User: The target is a bacterial acyl carrier protein phosphodiesterase: MGLIMNFLFHLYLSGNDPQLLTGNLMGDFVKGRIGDDYPPRLRNGIVLHRRIDSFAQNHPLFRQSRQRIDPCFGLWRGVLVDMFYDHLLADEWQNWSPEPLQLYLARARGMVEANRIHLPERLASLVPLIFEALLPSYVGLEGVARALERMSARVRRPNPLAGGAPELEKNITGLRDDFREFVPQVQRDVCRFLAEWSSDYRI

The starting design is an 85-residue minibinder: MKDKKLKFTEKGLKALIKQLKIVADQFDADEEEMVKAFESLYKKGATVQDFFKELNENYGNSAMVEFLSTFIDDLLDNKPEDFIE

The predicted pose of the binder on its target:
């Protein structure tokens, strides 16, 4: 599918290591088991991508957010929450970072471009779109709506995703409260990952 | 997870594999590889938690993993007698 989801949250949680951040960005584009032919720190970014998804999908607050979504969205409820969390991060960016969002995106893009030779070709061709259009659009409901329409069109079976943006507005207070409580907890888990990785990563 | 010892029945595994086949095509995943992995886990007596681990450790597409995880969570919440033991 190659759909672009929750990129902003994954980038943000990767911190300032260019290889870790680039590996995390690559996560949706690496299928199956992760091979050993990546630089070690970049490979750990791919692992971190999967750990963040695992933490979220098993977390009571993420599950609570899913339960706020109208049952008509069925098994797509968690996909909607992923998109909504990227919106909430972008919309309230100043709560989470002293760096303005536009400057952050320019800096993160620079980190990714420094590691361009490691990117799958599909992702490399999308980098301008991701950083120039997609991620900046997440601050607004229109950007969320367009992202869900694009995702819905790429899913081959009938699905409700294109109609999902109103669920954000309907549930915004609850989703925002869930998200604000969730972020520090996933940040602590990322810290634990990094500590475990450093302990296991020896020459 | 709510109960680390819960396991899929054979009917529960078949229901999970049905959903897996639907989403593998949509997310350009290797359906045959995934089915073999899930059947292997089942034959080894894996718990529902072990299936979450397989999904989260071995598949990178966030939307696919979330879709299947939502299905498993729904089964756990309802604990249908035919699917979970």
């Amino acid at each position: 599918m190659g759909l672009i989801m929750n990129f902003l949250f994954h980038l943000y949680l990767s911190g300032n290591d260019p290889q870790l951040l680039t590996g995390n960005l690559m996560g949706d584009f690496v299928k199956g088991r992760i091979g050993d032919d990546y630089p070690p720190r970049l490979r750990n970014g791919i692992v971190l991508h999967r750990r963040i998804d695992s933490f979220a999908q098993n977390h009571p607050l993420f599950r609570q957010s899913r339960q706020r979504i109208d049952p008509c969205f069925g098994l797509w409820r968690g996909v909607l929450v992923d998109m909504f969390y990227d919106h909430l991060l972008a919309d309230e960016w100043q709560n989470w970072s002293p760096e303005p969002l536009q400057l952050y995106l320019a800096r993160a893009r620079g980190m990714v471009e420094a590691n361009r030779i490691h990117l799958p070709e599909r992702l490399a061709s999308l980098v301008p779109l991701i950083f120039e259009a997609l991620l900046p659009s997440y601050v607004g409901l229109e950007g969320v709506a367009r992202a869900l329409e694009r995702m819905s069109a790429r899913v081959r079976r009938p699905n409700p995703l294109a109609g999902g943006a109103p669920e954000l507005e309907k549930n915004i207070t609850g989703l925002r409260d869930d998200f604000r409580e969730f972020v520090p907890q996933v940040q602590r888990d990322v810290c634990r990952f990094l500590a475990e990785w450093s302990s296991d990563y020896r020459i | 997870m709510k109960d680390k010892k819960l396991k899929f029945t054979e009917k529960g595994l078949k229901a999970l594999i049905k959903q897996l086949k639907i989403v593998a095509d949509q997310f350009d995943a290797d359906e045959e590889e995934m089915v073999k992995a899930f059947e292997s886990l089942y034959k080894k007596g894996a718990t529902v938690q072990d299936f979450f681990k397989e999904l989260n450790e071995n598949y990178g597409n966030s939307a696919m993993v979330e879709f299947l995880s939502t299905f498993i969570d729904d089964l756990l919440d309802n604990k249908p007698e035919d699917f979970i033991e």

Where do they meet?

Advisor: Binder helix 4 runs from a polar cluster on the target (Asp28, His49, Asp53) to a hydrophobic patch (Leu75, Trp76) and nearby arginines (Arg63, Arg66, Arg77). Helix 1 meets the target's Val155 to Arg157 loop, and helix 3 lies by its Arg50 and Ser54. All structures and binding effects here are computed, so experiments might show otherwise.

User: Binder Glu66 rests against target Phe62 and Gly78 and forms a salt bridge with Arg66. Does Glu66Ser make a better binder?

Advisor: Yes, it is predicted to be far better, and it becomes the template, the design that further swaps build on. Ser66 hydrogen-bonds to the backbone of target Gly78 and Val79. Binder Gln19 gains contact with target Leu75, while binder Asp77 loses its bridge to target Arg63. The new bonds may help, as may removing a negative charge near target Asp82.

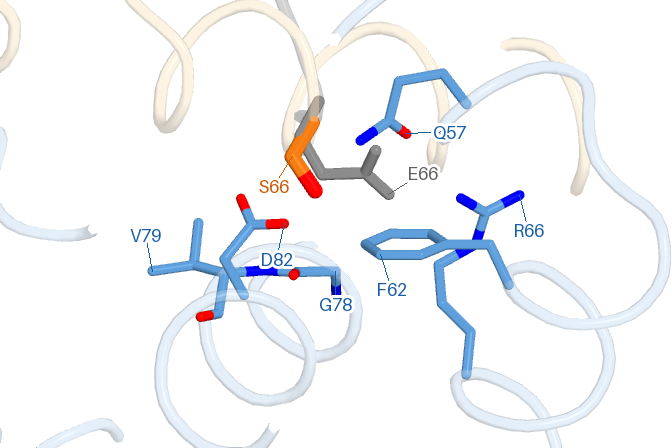
Glu66Ser, with the old side chain gray, the new one orange, and target residues including Arg66, Gly78 and Val79 blue. In every panel, a dashed line is a polar contact in that particular model; the text goes by what most predictions agree on, which may be fewer bonds.

User: Binder Asp74 forms a salt bridge with target Arg77. How would binding shift with Asp74Phe?

Advisor: It is predicted to weaken sharply, so the template keeps Asp74. The variant cannot be placed reliably on the target. Losing the charge pair is a plausible cause.

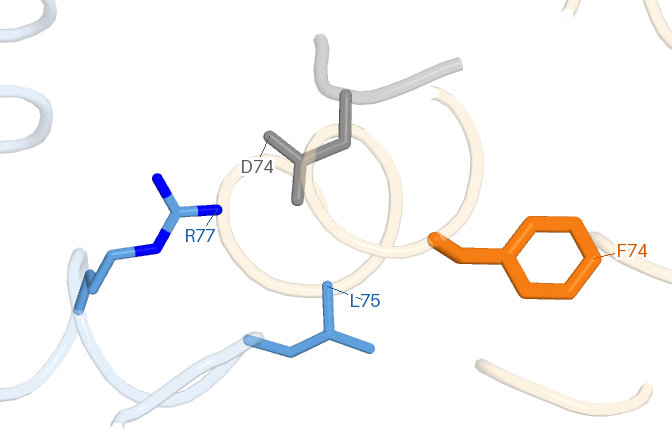
Asp74Phe overlaid on the template's pose, beside target Leu75 and Arg77.

User: Binder Phe67 lies against target Leu75 and Trp76. Does binding go down after Phe67Ile?

Advisor: Yes, predicted binding drops steeply, and Phe67 stays. No dependable pose emerges, so contacts cannot explain the drop on this template.

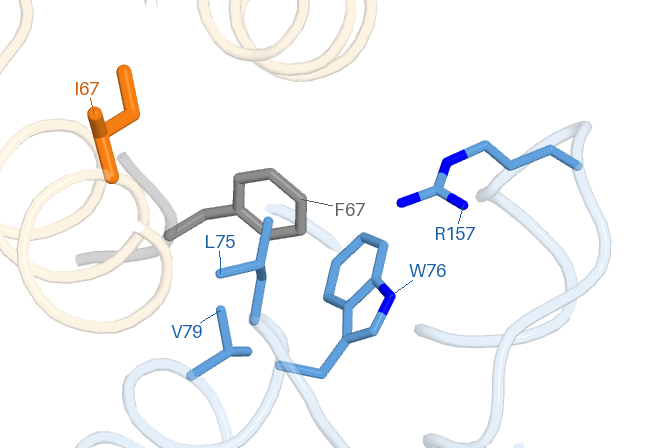
Phe67Ile overlaid on the template's pose, near target Leu75, Trp76 and Val79.

User: Binder Asn61 only grazes target Gly27 and Asp28. If we make Asn61Leu, along with Phe67Ser at the hydrophobic patch, do we lose affinity?

Advisor: Yes, computed affinity falls, and neither swap is kept. Leu61 settles against target Asp28 and Lys31, but Ser67 hardly reaches target Leu75, and binder Ser66 loses its bond to target Gly78. A small polar residue probably covers the patch poorly, though the two effects cannot be separated.

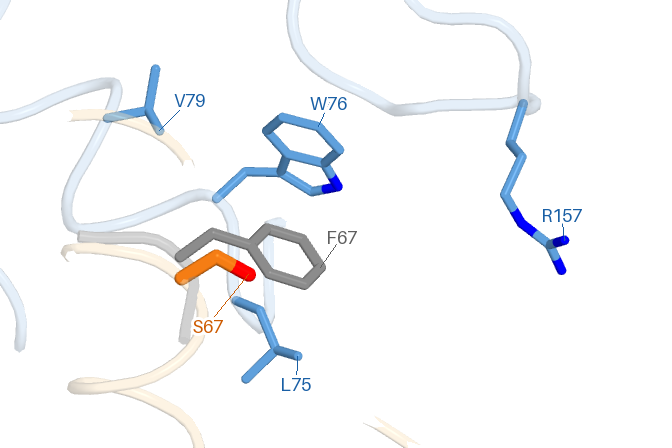
Phe67Ser with target Leu75, Trp76, Val79 and Arg157.

User: Tell me if Phe67Val, at that same contact with target Leu75 and Trp76, compromises binding.

Advisor: Yes, modelled binding is badly compromised, and the template stands. The variant's placement is uncertain. Valine is hydrophobic, but may be too short to cover the patch.

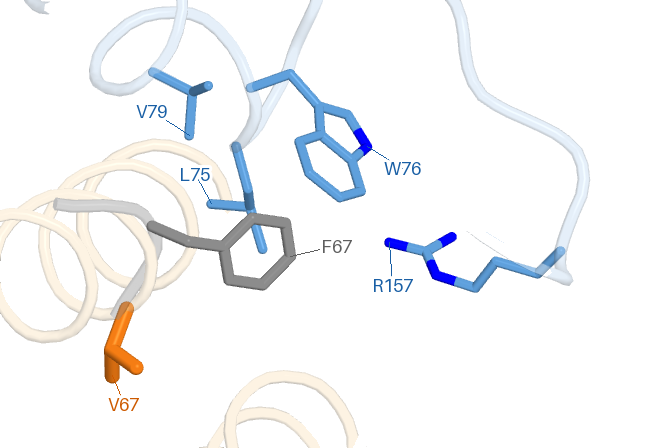
Phe67Val overlaid on the template's pose, near target Leu75, Trp76 and Val79.

User: Binder Ser62 hydrogen-bonds to target Asp28, His49 and Asp53, with a backbone bond to that Asp28 too. Is binding gained or reduced with Ser62Asn?

Advisor: Greatly reduced, by prediction, so Ser62 stays. Asn62 loses the whole network and simply leans on target Met5. Serine's compact hydroxyl, both a donor and an acceptor, probably fits where a longer amide cannot.

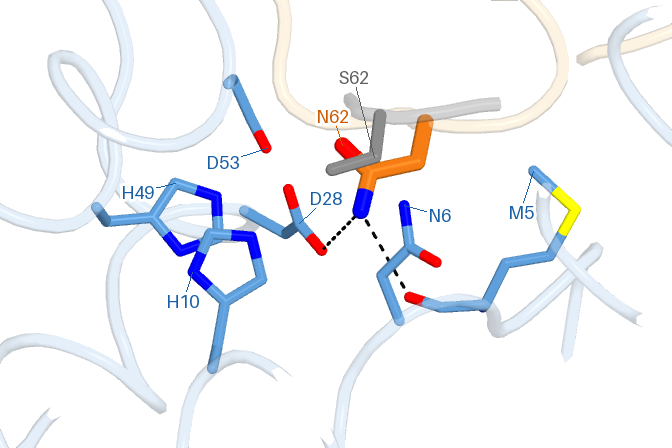
Ser62Asn with target Met5, Asp28, His49 and Asp53.

User: Binder Phe52, in helix 3, just brushes target Asn58. Does Phe52Arg improve the binder?

Advisor: Yes, it is predicted to, and this variant becomes the template. Arg52 sits near target Arg63, a like charge that does not explain a gain. The benefit may be indirect: binder Asp25 gains a salt bridge to target Arg157, binder Gln26 meets target Trp76, and binder Asn56 hydrogen-bonds to target Ser54.

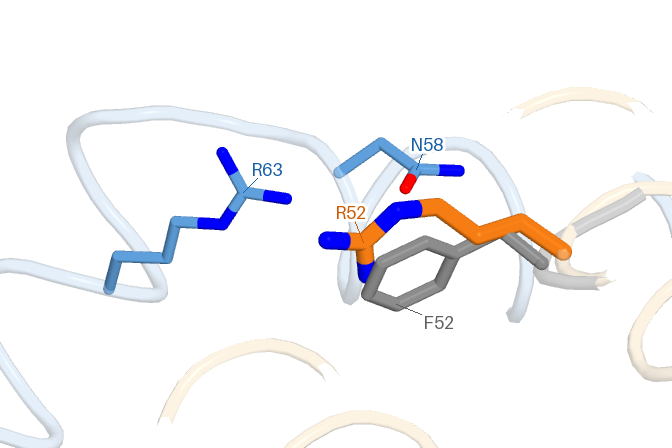
Phe52Arg with target Asn58 and Arg63.

User: Binder Phe67 still touches target Leu75 and Trp76. How would binding shift if this template took on Phe67Ile?

Advisor: It is expected to strengthen, and Ile67 joins the template. It keeps both hydrophobic contacts, although binder Gln26, Gly60 and Ala63 lose their respective links to target Trp76, His49 and Leu3. The same swap fares far worse without Arg52, so its effect seems to depend on the surrounding sequence. The contacts do not show why.

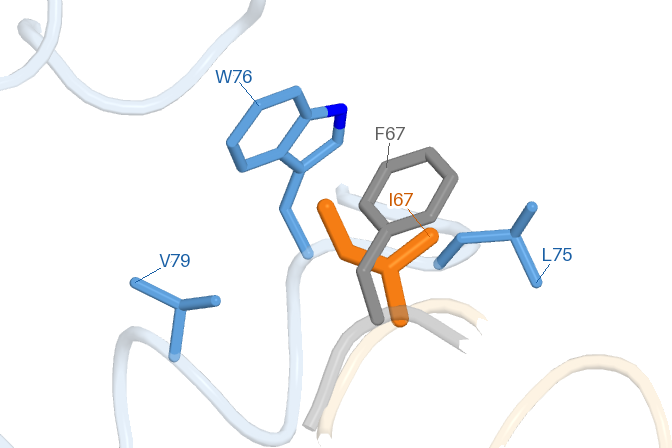
Phe67Ile with target Leu75, Trp76 and Val79.

User: Binder Asp25 pairs with target Arg156 and Arg157, while binder Tyr59 has no consistent partner. Does binding go down after Asp25Glu with Tyr59Leu?

Advisor: No, predicted binding goes up instead, and both enter the template. Glu25 keeps only the bridge to target Arg157. Leu59 makes a backbone-to-backbone hydrogen bond with target Gly32, replacing one from binder Asn58. The binder loop may sit more comfortably, but neither swap can be credited alone.

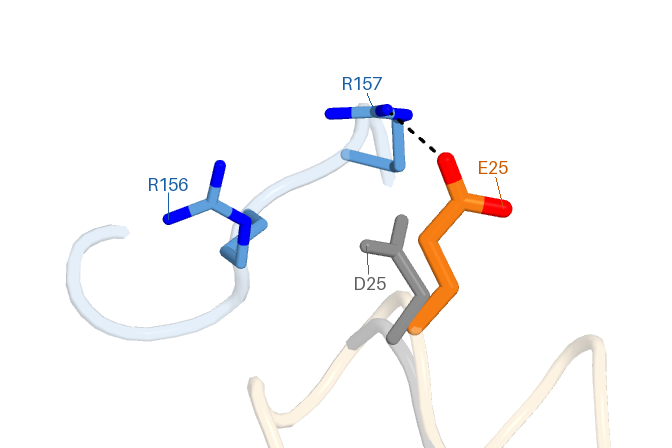
Asp25Glu with target Arg156 and Arg157.

User: If we make Leu59Thr, where the binder now holds target Gly32, do we lose affinity?

Advisor: No, computed affinity is about the same, and the template keeps Leu59. Thr59 makes the same bond, which uses only backbone atoms and so probably tolerates either side chain.

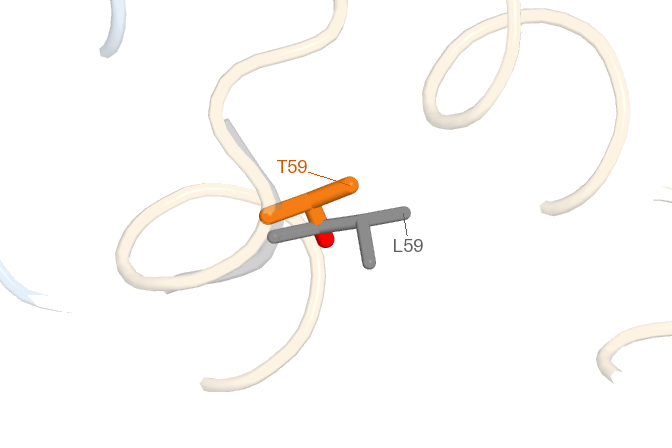
Leu59Thr, with no target residue close enough to be drawn.

User: Binder Thr70 rests on target Arg66 and Leu75. Tell me if Thr70His compromises binding.

Advisor: No, modelled binding is intact, though without a gain Thr70 stays. His70 keeps both contacts and adds target Arg77, while binder Asp74 loses its bridge to that arginine. The changes may cancel.

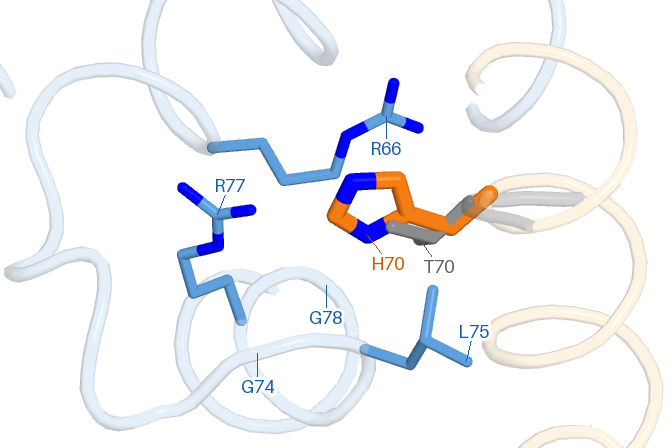
Thr70His with target Arg66, Leu75 and Arg77.

User: Binder Ile67 covers target Leu75 and Trp76. Is binding gained or reduced with Ile67Trp?

Advisor: Neither, as predicted binding is essentially unchanged, and Ile67 remains. Trp67 touches the same pair, while binder Gln19 loses contact with target Leu75. The patch seems to accept extra bulk without rewarding it.

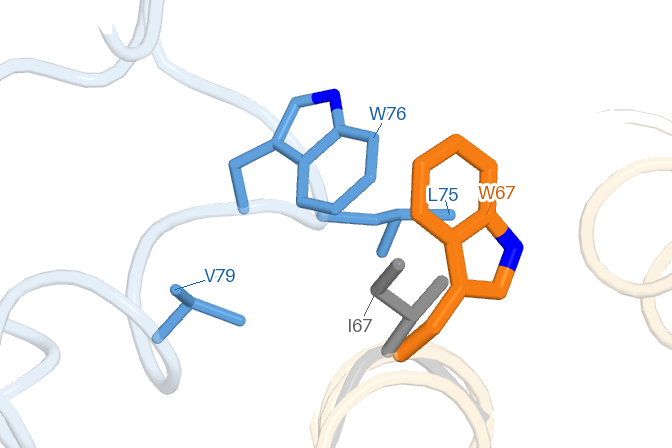
Ile67Trp with target Leu75, Trp76 and Val79.

User: Binder Asn61 now skims target Met1 and Asp28, and binder Asp73 forms salt bridges with target Arg63 and Arg66. Do Asn61Asp and Asp73Pro together make a better binder?

Advisor: No, a far worse one by prediction, and both are dropped. Asp61 pairs with target Lys31, which also gains a backbone bond with binder Gly60. Binder Arg52 leaves target Arg63 and bonds to target Asn58. Pro73, however, scarcely reaches either arginine. Proline is the likelier cause, since it removes the charge and tends to disrupt helices, but this variant does not isolate it.

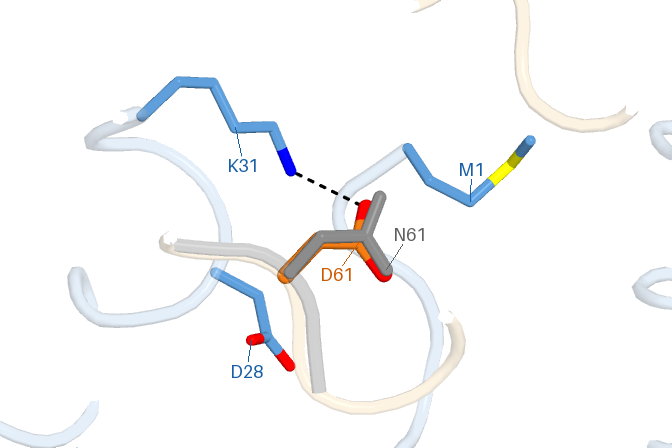
Asn61Asp with target Met1, Asp28 and Lys31.

User: Binder Asn56 touches target Ser54, and binder Ser66 bonds to the backbone of target Val79. How would binding shift with Asn56Tyr plus Ser66Phe?

Advisor: It is not expected to shift much, so neither is carried forward. Tyr56 lies along target Ser54, Gln57 and Asn58, hydrogen-bonding to the last. Phe66 trades serine's bond for contact with target Asp53, Gln57, Gly78, Val79 and Asp82, and binder Ile67 also reaches Val79. Added packing may offset the lost bond, which suggests that position 66 need not be small, at least alongside Tyr56.

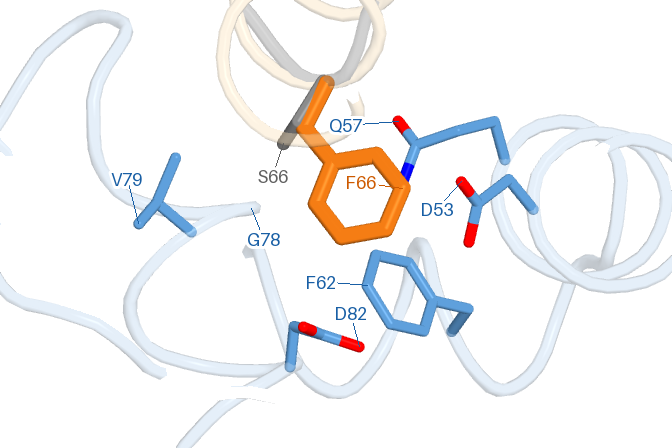
Ser66Phe with target Asp53, Gln57, Gly78, Val79 and Asp82.

User: Binder Arg52 sits close to target Arg63. Does binding go down after Arg52Lys?

Advisor: No, predicted binding stays about level, and Arg52 is retained. Lys52 is also near target Arg63 and hydrogen-bonds to target Asn58, while binder Thr70 loses contact with target Arg66. Either long, positive side chain appears to serve.

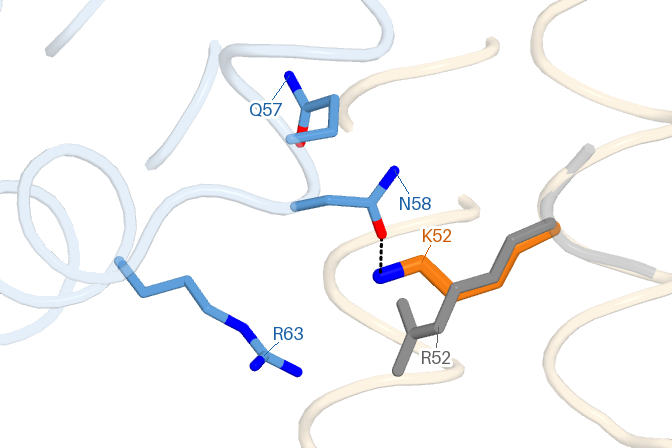
Arg52Lys with target Gln57, Asn58 and Arg63.

User: Binder Phe27, in helix 1, nestles against target Leu3, Trp76 and Val155. If we make Phe27Tyr, do we lose affinity?

Advisor: No, computed affinity is roughly kept, and the template is unchanged. Tyr27 loses target Leu3 but still meets Trp76 and Val155, so the shared ring probably does most of the work.

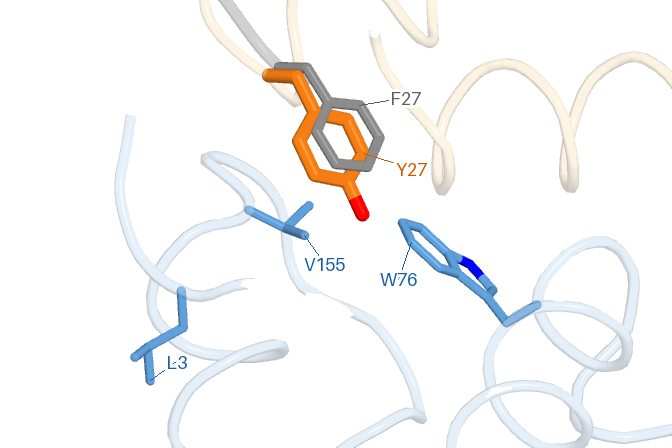
Phe27Tyr with target Leu3, Trp76 and Val155.

User: Which design ranks best overall?

Advisor: The template carrying Asp25Glu, Phe52Arg, Tyr59Leu, Glu66Ser and Phe67Ile. It is predicted to bind far better than the start, with a confidently modelled interface.

Its sequence is: MKDKKLKFTEKGLKALIKQLKIVAEQFDADEEEMVKAFESLYKKGATVQDFRKELNENLGNSAMVSILSTFIDDLLDNKPEDFIE

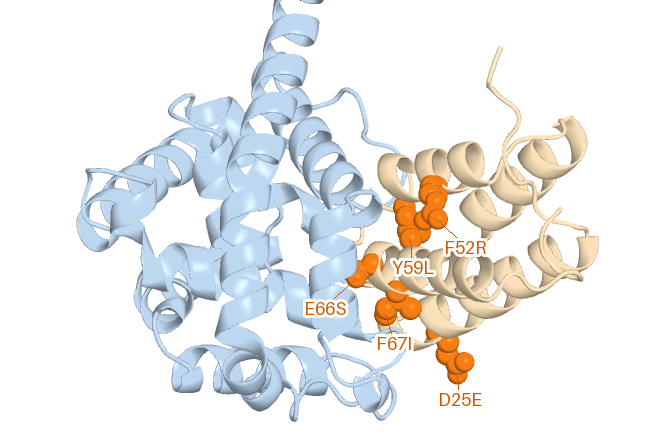
The whole final complex, with the target pale blue, the binder pale orange, and side chains that differ from the start as orange spheres.

User: What does this target want from a binder?

Advisor: The predictions favor an interface carried by binder helix 4. They favor serine at 62 for target Asp28, His49 and Asp53, and an uncharged residue at 66, with serine best supported. Position 67 suits a sizeable hydrophobic side chain against target Leu75 and Trp76: isoleucine or tryptophan with binder Arg52 present, but phenylalanine over isoleucine without it. Aspartates at 73 and 74 complement target Arg63, Arg66 and Arg77.

Elsewhere on the binder, they favor an aromatic ring at 27, arginine or lysine at 52, and Glu25, facing target Arg157, together with leucine or threonine at 59. They argue against asparagine at 62, glutamate at 66, valine at 67 and phenylalanine at 74. Serine at 67 and proline at 73 also look unfavorable, though each appears only alongside another swap.